The target was a BLUF domain-containing protein from Sphingomonas citricola, or possibly one domain of it, and the starting design was a helical minibinder of 69 residues. All structures and binding effects described here were computed, not measured, and may be mistaken.

Target sequence: MHRLIYVSRSLIAGLPDAVAEIVERSAVRNATAGVTGMLWHDGGHFIQALEGDVDAVAATFGRIMDDPRHTAIDIVANRAIARPMFGAWSMIQADESKVGTESAVFLYGLTHDQDTPGKRRMREVLREAFEA

Starting design: SKEIKELKKDVKELKKLAKELIEILESMKPSKDFQDFWEAFFDELPDDPELVKKKLKEIIELLKKEKKQ

The binder lay against a largely helical face of the target. From its first helix, A18, L21, I22 and L25 covered a hydrophobic patch made of the target's V105, Y108 and F130, flanked by salt bridges from K15 to target E96 and from E26 to target R127. In the following loop, S31 formed a backbone hydrogen bond with target H112. The second helix set F34, W38 and F42 along the target's V105, F106, G109 and L110, while Q35, D36 and E39 reached the target's arginines R79 and R3.

## Mutant 1: W38I

With W38I, the modelled interface deteriorated sharply. The tryptophan had lain across the target's V105, F106, G109 and L110 and hydrogen-bonded to the backbone of the first two. Isoleucine has neither a broad ring nor a side-chain donor, and the mutant could not be placed reliably on the target. The starting design remained the running best.

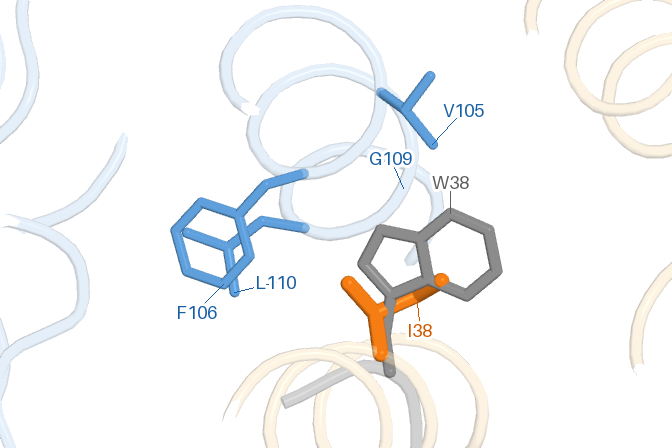
W38I beside target V105, F106, G109 and L110, with the old side chain gray, the new one orange and target residues blue. Each close-up shows one of several predicted models, with close polar atoms joined by dashes; the text follows the consensus of the predictions, so the two can differ.

## Mutant 2: I22L

I22L left predicted binding essentially unchanged. Leucine kept the contacts with target Y108 and F130 and added V105, but rearranging an aliphatic side chain of the same size apparently gained little. It was not kept.

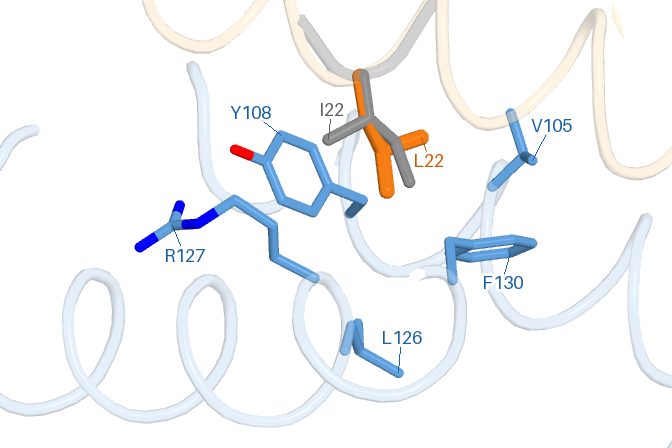
I22L among target V105, Y108, L126, R127 and F130.

## Mutant 3: A18Q/E39I

Predicted binding was reduced by A18Q/E39I, and the pair was discarded. Glutamine at 18 touched target V105 instead of F130, while isoleucine at 39 still met target F106 and L110 but could not form the salt bridge to R3. The binder shifted, and its V11 and L14 came away from target K98. Either crowding at 18 or the missing charge could have been responsible.

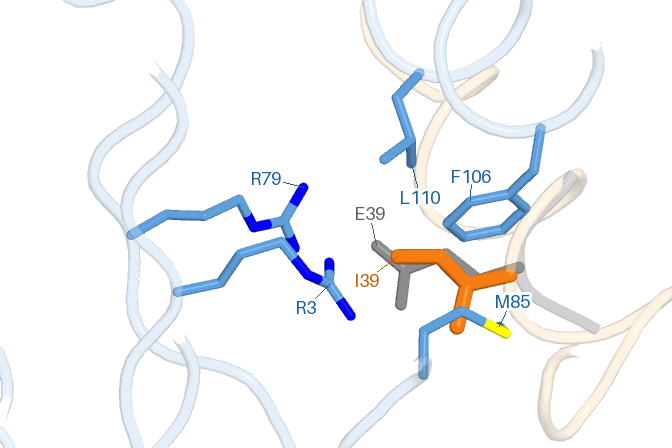
E39I with target R3, R79, M85, F106 and L110.

## Mutant 4: Q35V

The modelled interface improved with Q35V. Glutamine had hydrogen-bonded to the target's R79, D113 and L110 backbone. Valine gave up these bonds but stayed against L110 and D113, and the binder's P30 gained contacts with target D113 and D115. Exposed hydrogen bonds compete with water and often contribute little, so a compact nonpolar group may have fitted better here. This mutant became the running best.

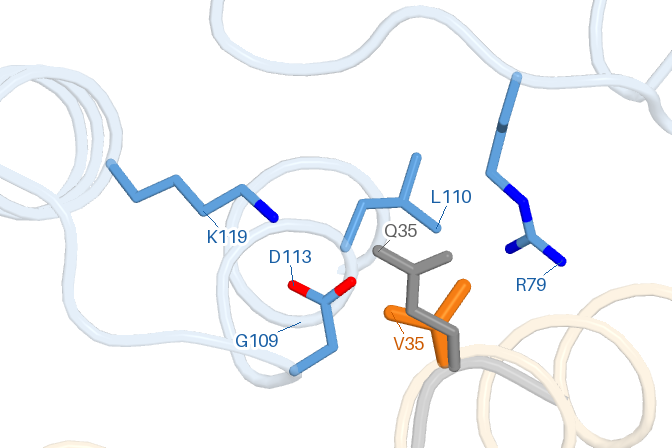
Q35V near target R79, G109, L110, D113 and K119.

## Mutant 5: S31K/W38F

S31K/W38F reduced predicted binding and was set aside. Lysine at 31 preserved the bond to target H112, which needs only backbone atoms. Phenylalanine at 38 touched target F106, G109 and L110, but lost V105 and both hydrogen bonds, and the binder's K15 lost its salt bridge. The missing ring donor was a plausible cause, although the two mutations were not separated.

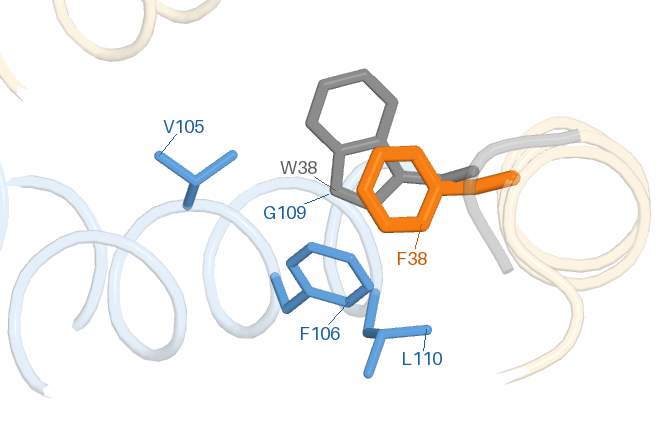
W38F against target V105, F106, G109 and L110.

## Mutant 6: V11L/F42H

For V11L/F42H, predicted binding stayed about level. Leucine at 11 retained target S97 but not K98, and histidine at 42 retained target F106 while exchanging V105 for M85. The binder's L14 gained contacts as W38 lost a hydrogen bond, so gains and losses may have cancelled. Neither mutation was retained.

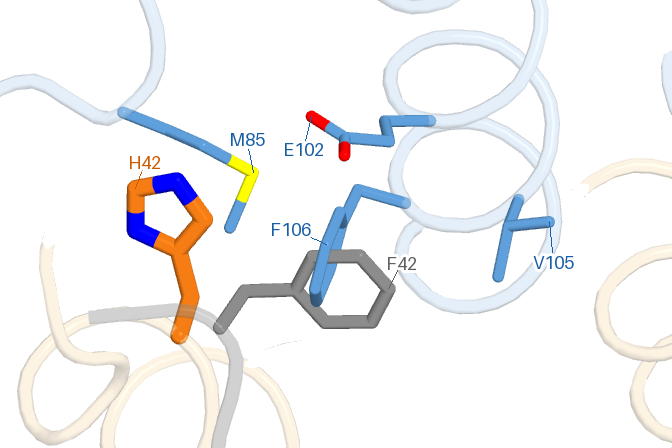
F42H near target M85, E102, V105 and F106.

## Mutant 7: M28Q

M28Q made no appreciable difference to the modelled interface. The methionine, in the binder's loop, had reached target H112 through a backbone hydrogen bond, whereas glutamine only grazed that residue. The bond was apparently dispensable, and the running best stood.

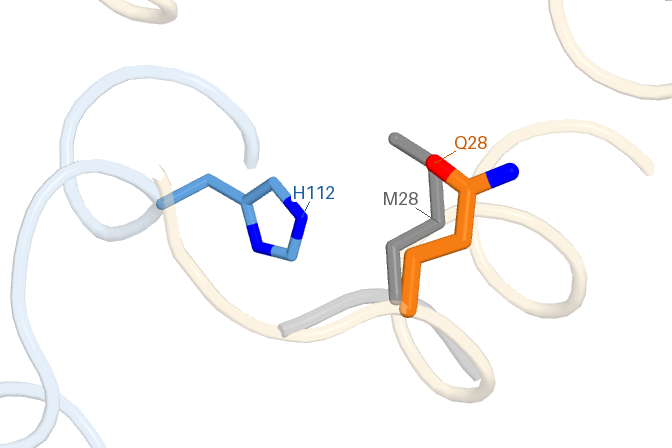
M28Q next to target H112.

## Mutant 8: K15R/D43E

Predicted binding was unchanged by K15R/D43E. Arginine at 15 traded the salt bridge to target E96 for broader contact with E96, T101 and F130. Glutamate at 43 kept the aspartate's salt bridge to target R83 and added some packing. Both mutations conserved charge, and the pair was not adopted.

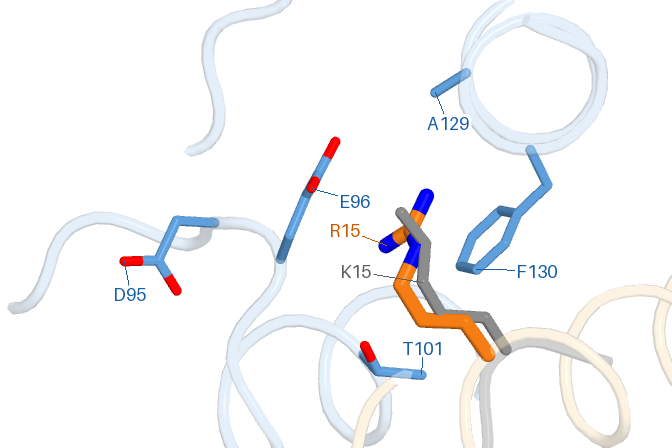
K15R with target D95, E96, T101, A129 and F130.

## Mutant 9: A18I/F42I

A18I/F42I caused a large reduction in predicted binding and was dropped. Isoleucine at 18 added target T101 and V105 to the alanine's contact with F130, and isoleucine at 42 exchanged target V105 for M85. Meanwhile the binder's W38 and E39 lost their packing against target F106, and D36 lost its salt bridge. Extra bulk at 18 or removal of the ring at 42 may have unseated the second helix.

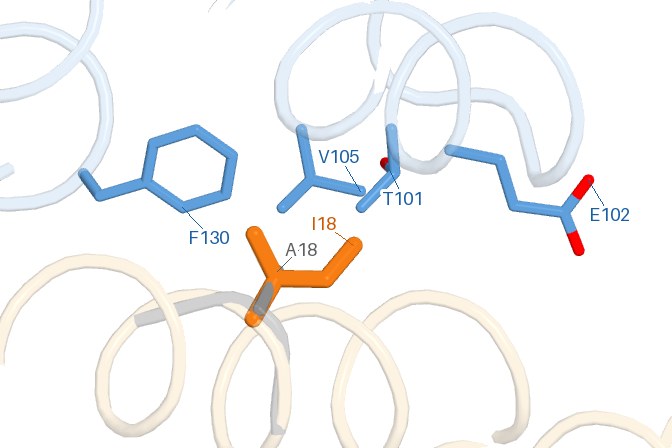
A18I facing target T101, E102, V105 and F130.

## Mutant 10: K15R/I22F

With K15R/I22F, predicted binding was improved. Phenylalanine at 22 kept the target's Y108, R127 and F130 and also reached A104, V105 and L126, as though the larger ring filled a hollow between the target's helices. Arginine at 15 again spread over target E96, T101 and F130, now with a hydrogen bond to the A129 backbone, and the binder's E26 gained a salt bridge to target R123. The earlier neutral pair containing K15R hinted at a role for the ring, but did not isolate it. Both mutations entered the running best.

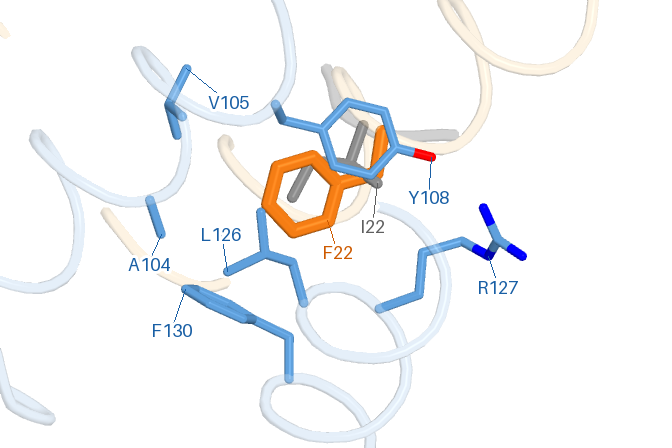
I22F among target A104, V105, Y108, L126, R127 and F130.

## Mutant 11: R15E/A18L

The modelled interface deteriorated with R15E/A18L, so neither was kept. Glutamate at 15 lost the arginine's contacts apart from a faint touch on target T101, and may have been repelled by target E96. Leucine at 18 left target F130 for T101, E102 and V105, while the binder's E26 lost its bonds to target Y108 and R123. Every enlargement of A18 had accompanied a decline, though always with a second mutation.

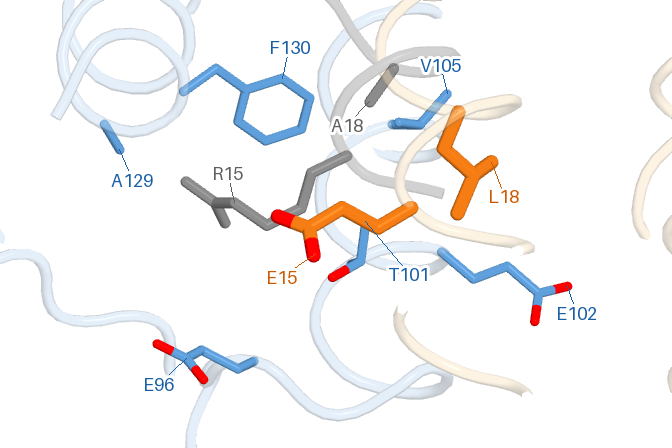
R15E and A18L with target E96, T101, E102, V105, A129 and F130.

## Mutant 12: W38I

Tested on the current running best, W38I again reduced predicted binding severely and was rejected. Isoleucine touched target F106 and G109, but lost V105 and both backbone hydrogen bonds, and the binder's neighbouring D36 and E39 also lost contacts. The gains made elsewhere evidently could not compensate for the tryptophan.

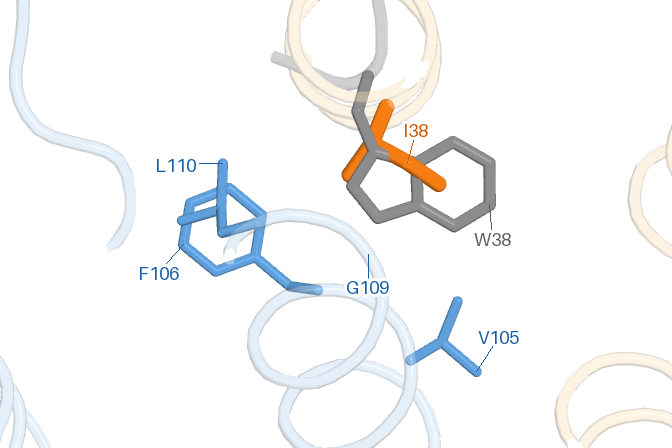
W38I near target V105, F106, G109 and L110.

## Mutant 13: P49I

After P49I, predicted binding was much as before. Both residues, in the binder's third helix, rested against target K98, suggesting that either nonpolar side chain could serve at this edge. A salt bridge from binder E39 to target R79 disappeared without evident cost. Proline was retained.

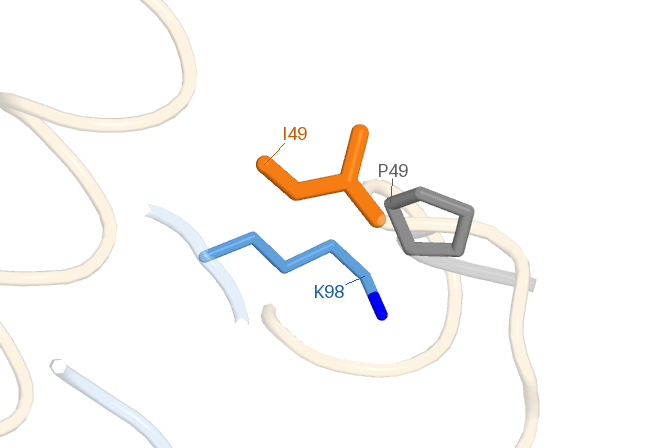
P49I beside target K98.

## Mutant 14: L25I

The modelled interface neither improved nor deteriorated with L25I. Isoleucine reproduced the leucine's packing against target Y108 and H112 and its backbone bond to H112, with mixed changes elsewhere. The site seemed to accept either isomer, and leucine stayed.

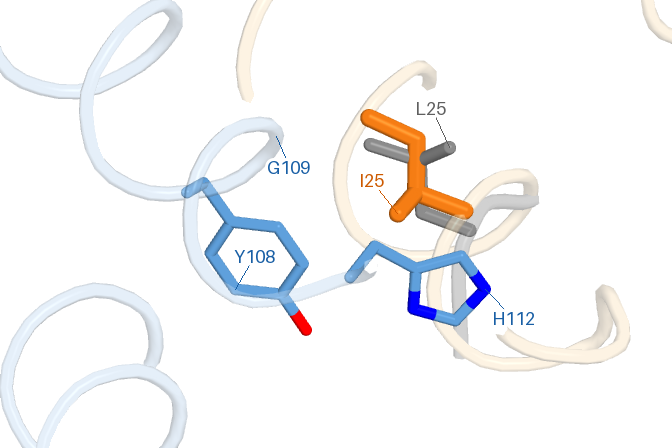
L25I with target Y108, G109 and H112.

## Mutant 15: F22Y/E26M

Predicted binding fell steeply with F22Y/E26M, and the pair was abandoned. Tyrosine at 22 lost the target's A104, V105 and L126, perhaps because its hydroxyl was unsuited to the nonpolar hollow. Methionine at 26 still touched target R127, but could replace neither the salt bridges to R123 and R127 nor the hydrogen bond to Y108. Either loss could have dominated.

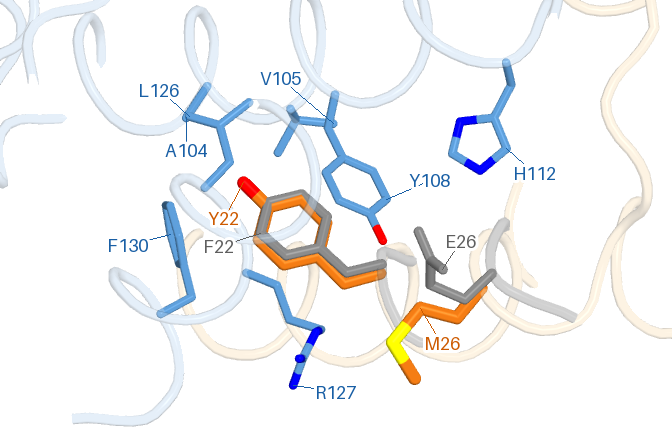
F22Y and E26M with target A104, V105, Y108, H112, L126, R127 and F130.

## Mutant 16: K29P/L56Y

K29P/L56Y improved the modelled interface. Neither original residue had made lasting contact with the target. Proline at 29 brought a backbone hydrogen bond to target H112, possibly by stiffening the binder's loop, and tyrosine at 56 reached from the third helix to target V105. Their separate contributions were unknown, and both were carried into the running best.

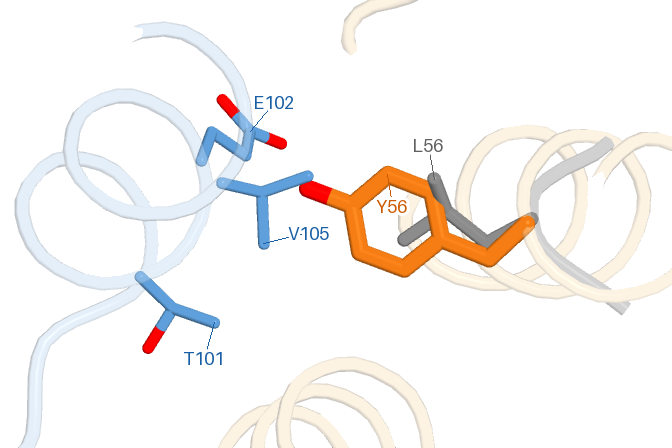
L56Y near target T101, E102 and V105.

## Mutant 17: K19R/W38Y

K19R/W38Y left predicted binding about the same and was not taken forward. Arginine at 19 kept the lysine's contact with target F130 and added a hydrogen bond to its backbone. Tyrosine at 38 covered target V105, F106 and G109 and preserved the bond to V105, though not to F106. Set beside the isoleucine and phenylalanine mutants, this suggested that the site favored a ring bearing a donor, although R19 could have masked a small loss.

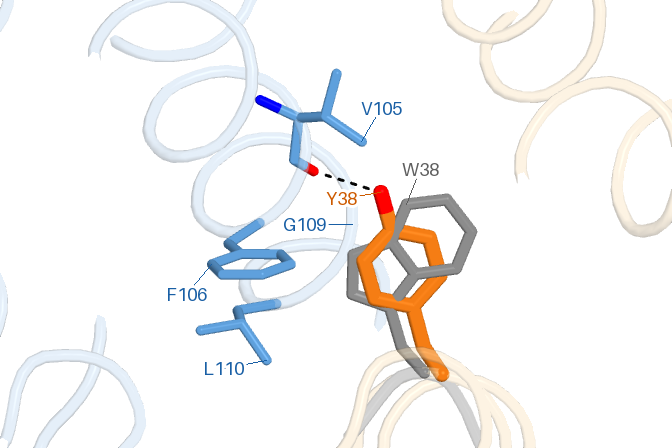
W38Y against target V105, F106, G109 and L110.

## Mutant 18: R15S

On its own, R15S reduced predicted binding. Serine retained only target F130, losing E96, T101 and the hydrogen bond to A129, and the binder's P29 lost its bond to target H112. A long, basic side chain seemed better able to span this site, so arginine was kept.

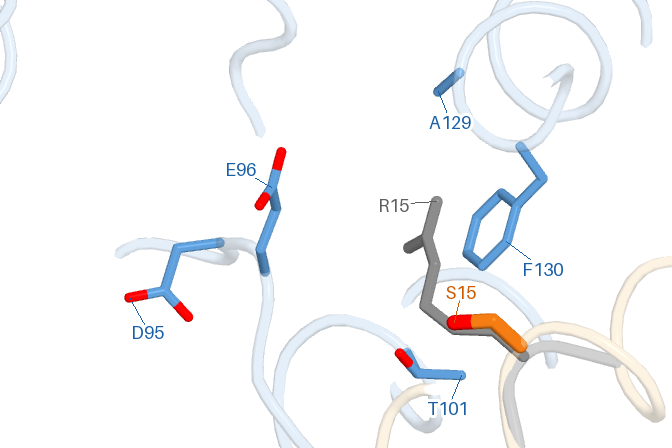
R15S with target D95, E96, T101, A129 and F130.

## Mutant 19: F42H/P49I

No clear change in predicted binding followed F42H/P49I. Histidine at 42 held target F106 but lost V105, and isoleucine at 49 again met target K98. Histidine had now been tolerated twice, suggesting that a smaller flat ring could suffice. The running best was not replaced.

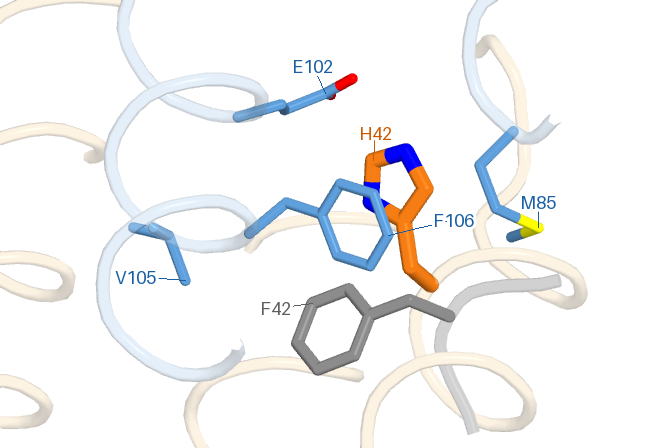
F42H beside target M85, E102, V105 and F106.

## The final design and the target's preferences

The best design overall was mutant 16, which carried K15R/I22F/K29P/Q35V/L56Y. Its predicted binding was greatly improved over the start, and its interface was modelled with confidence.

Final design: SKEIKELKKDVKELRKLAKELFEILESMPPSKDFVDFWEAFFDELPDDPELVKKKYKEIIELLKKEKKQ

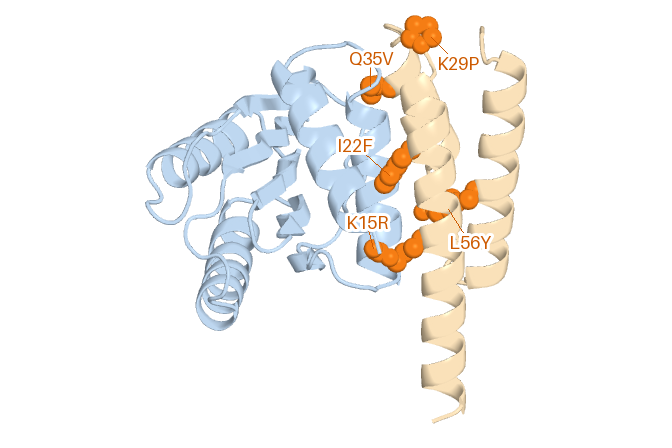
The final complex, with the target pale blue, the binder pale orange and side chains that differ from the start as orange spheres.

The predictions favored a binder that covered the target's V105, F106, Y108, G109 and F130 with aromatic side chains. The clearest preference was at binder position 38, for a ring able to donate a hydrogen bond to the target backbone: tryptophan, or possibly tyrosine. Position 35 favored compact, nonpolar valine over glutamine, and position 15 a long, basic residue near target E96. Paired mutations gave less certain support for phenylalanine at 22, alanine at 18, a ring at 42, proline at 29 with tyrosine at 56, and glutamates at 26 and 39 facing the target's arginines. Positions 25, 28 and 49 each tolerated the substitution tried.

The predictions argued most firmly against isoleucine at 38, and also against serine at 15. More tentatively, they disfavored bulk at 18, an acid at 15, a hydroxyl on the ring at 22, losing the ring at 42 or the donor at 38, and removing the charge at 26 or 39.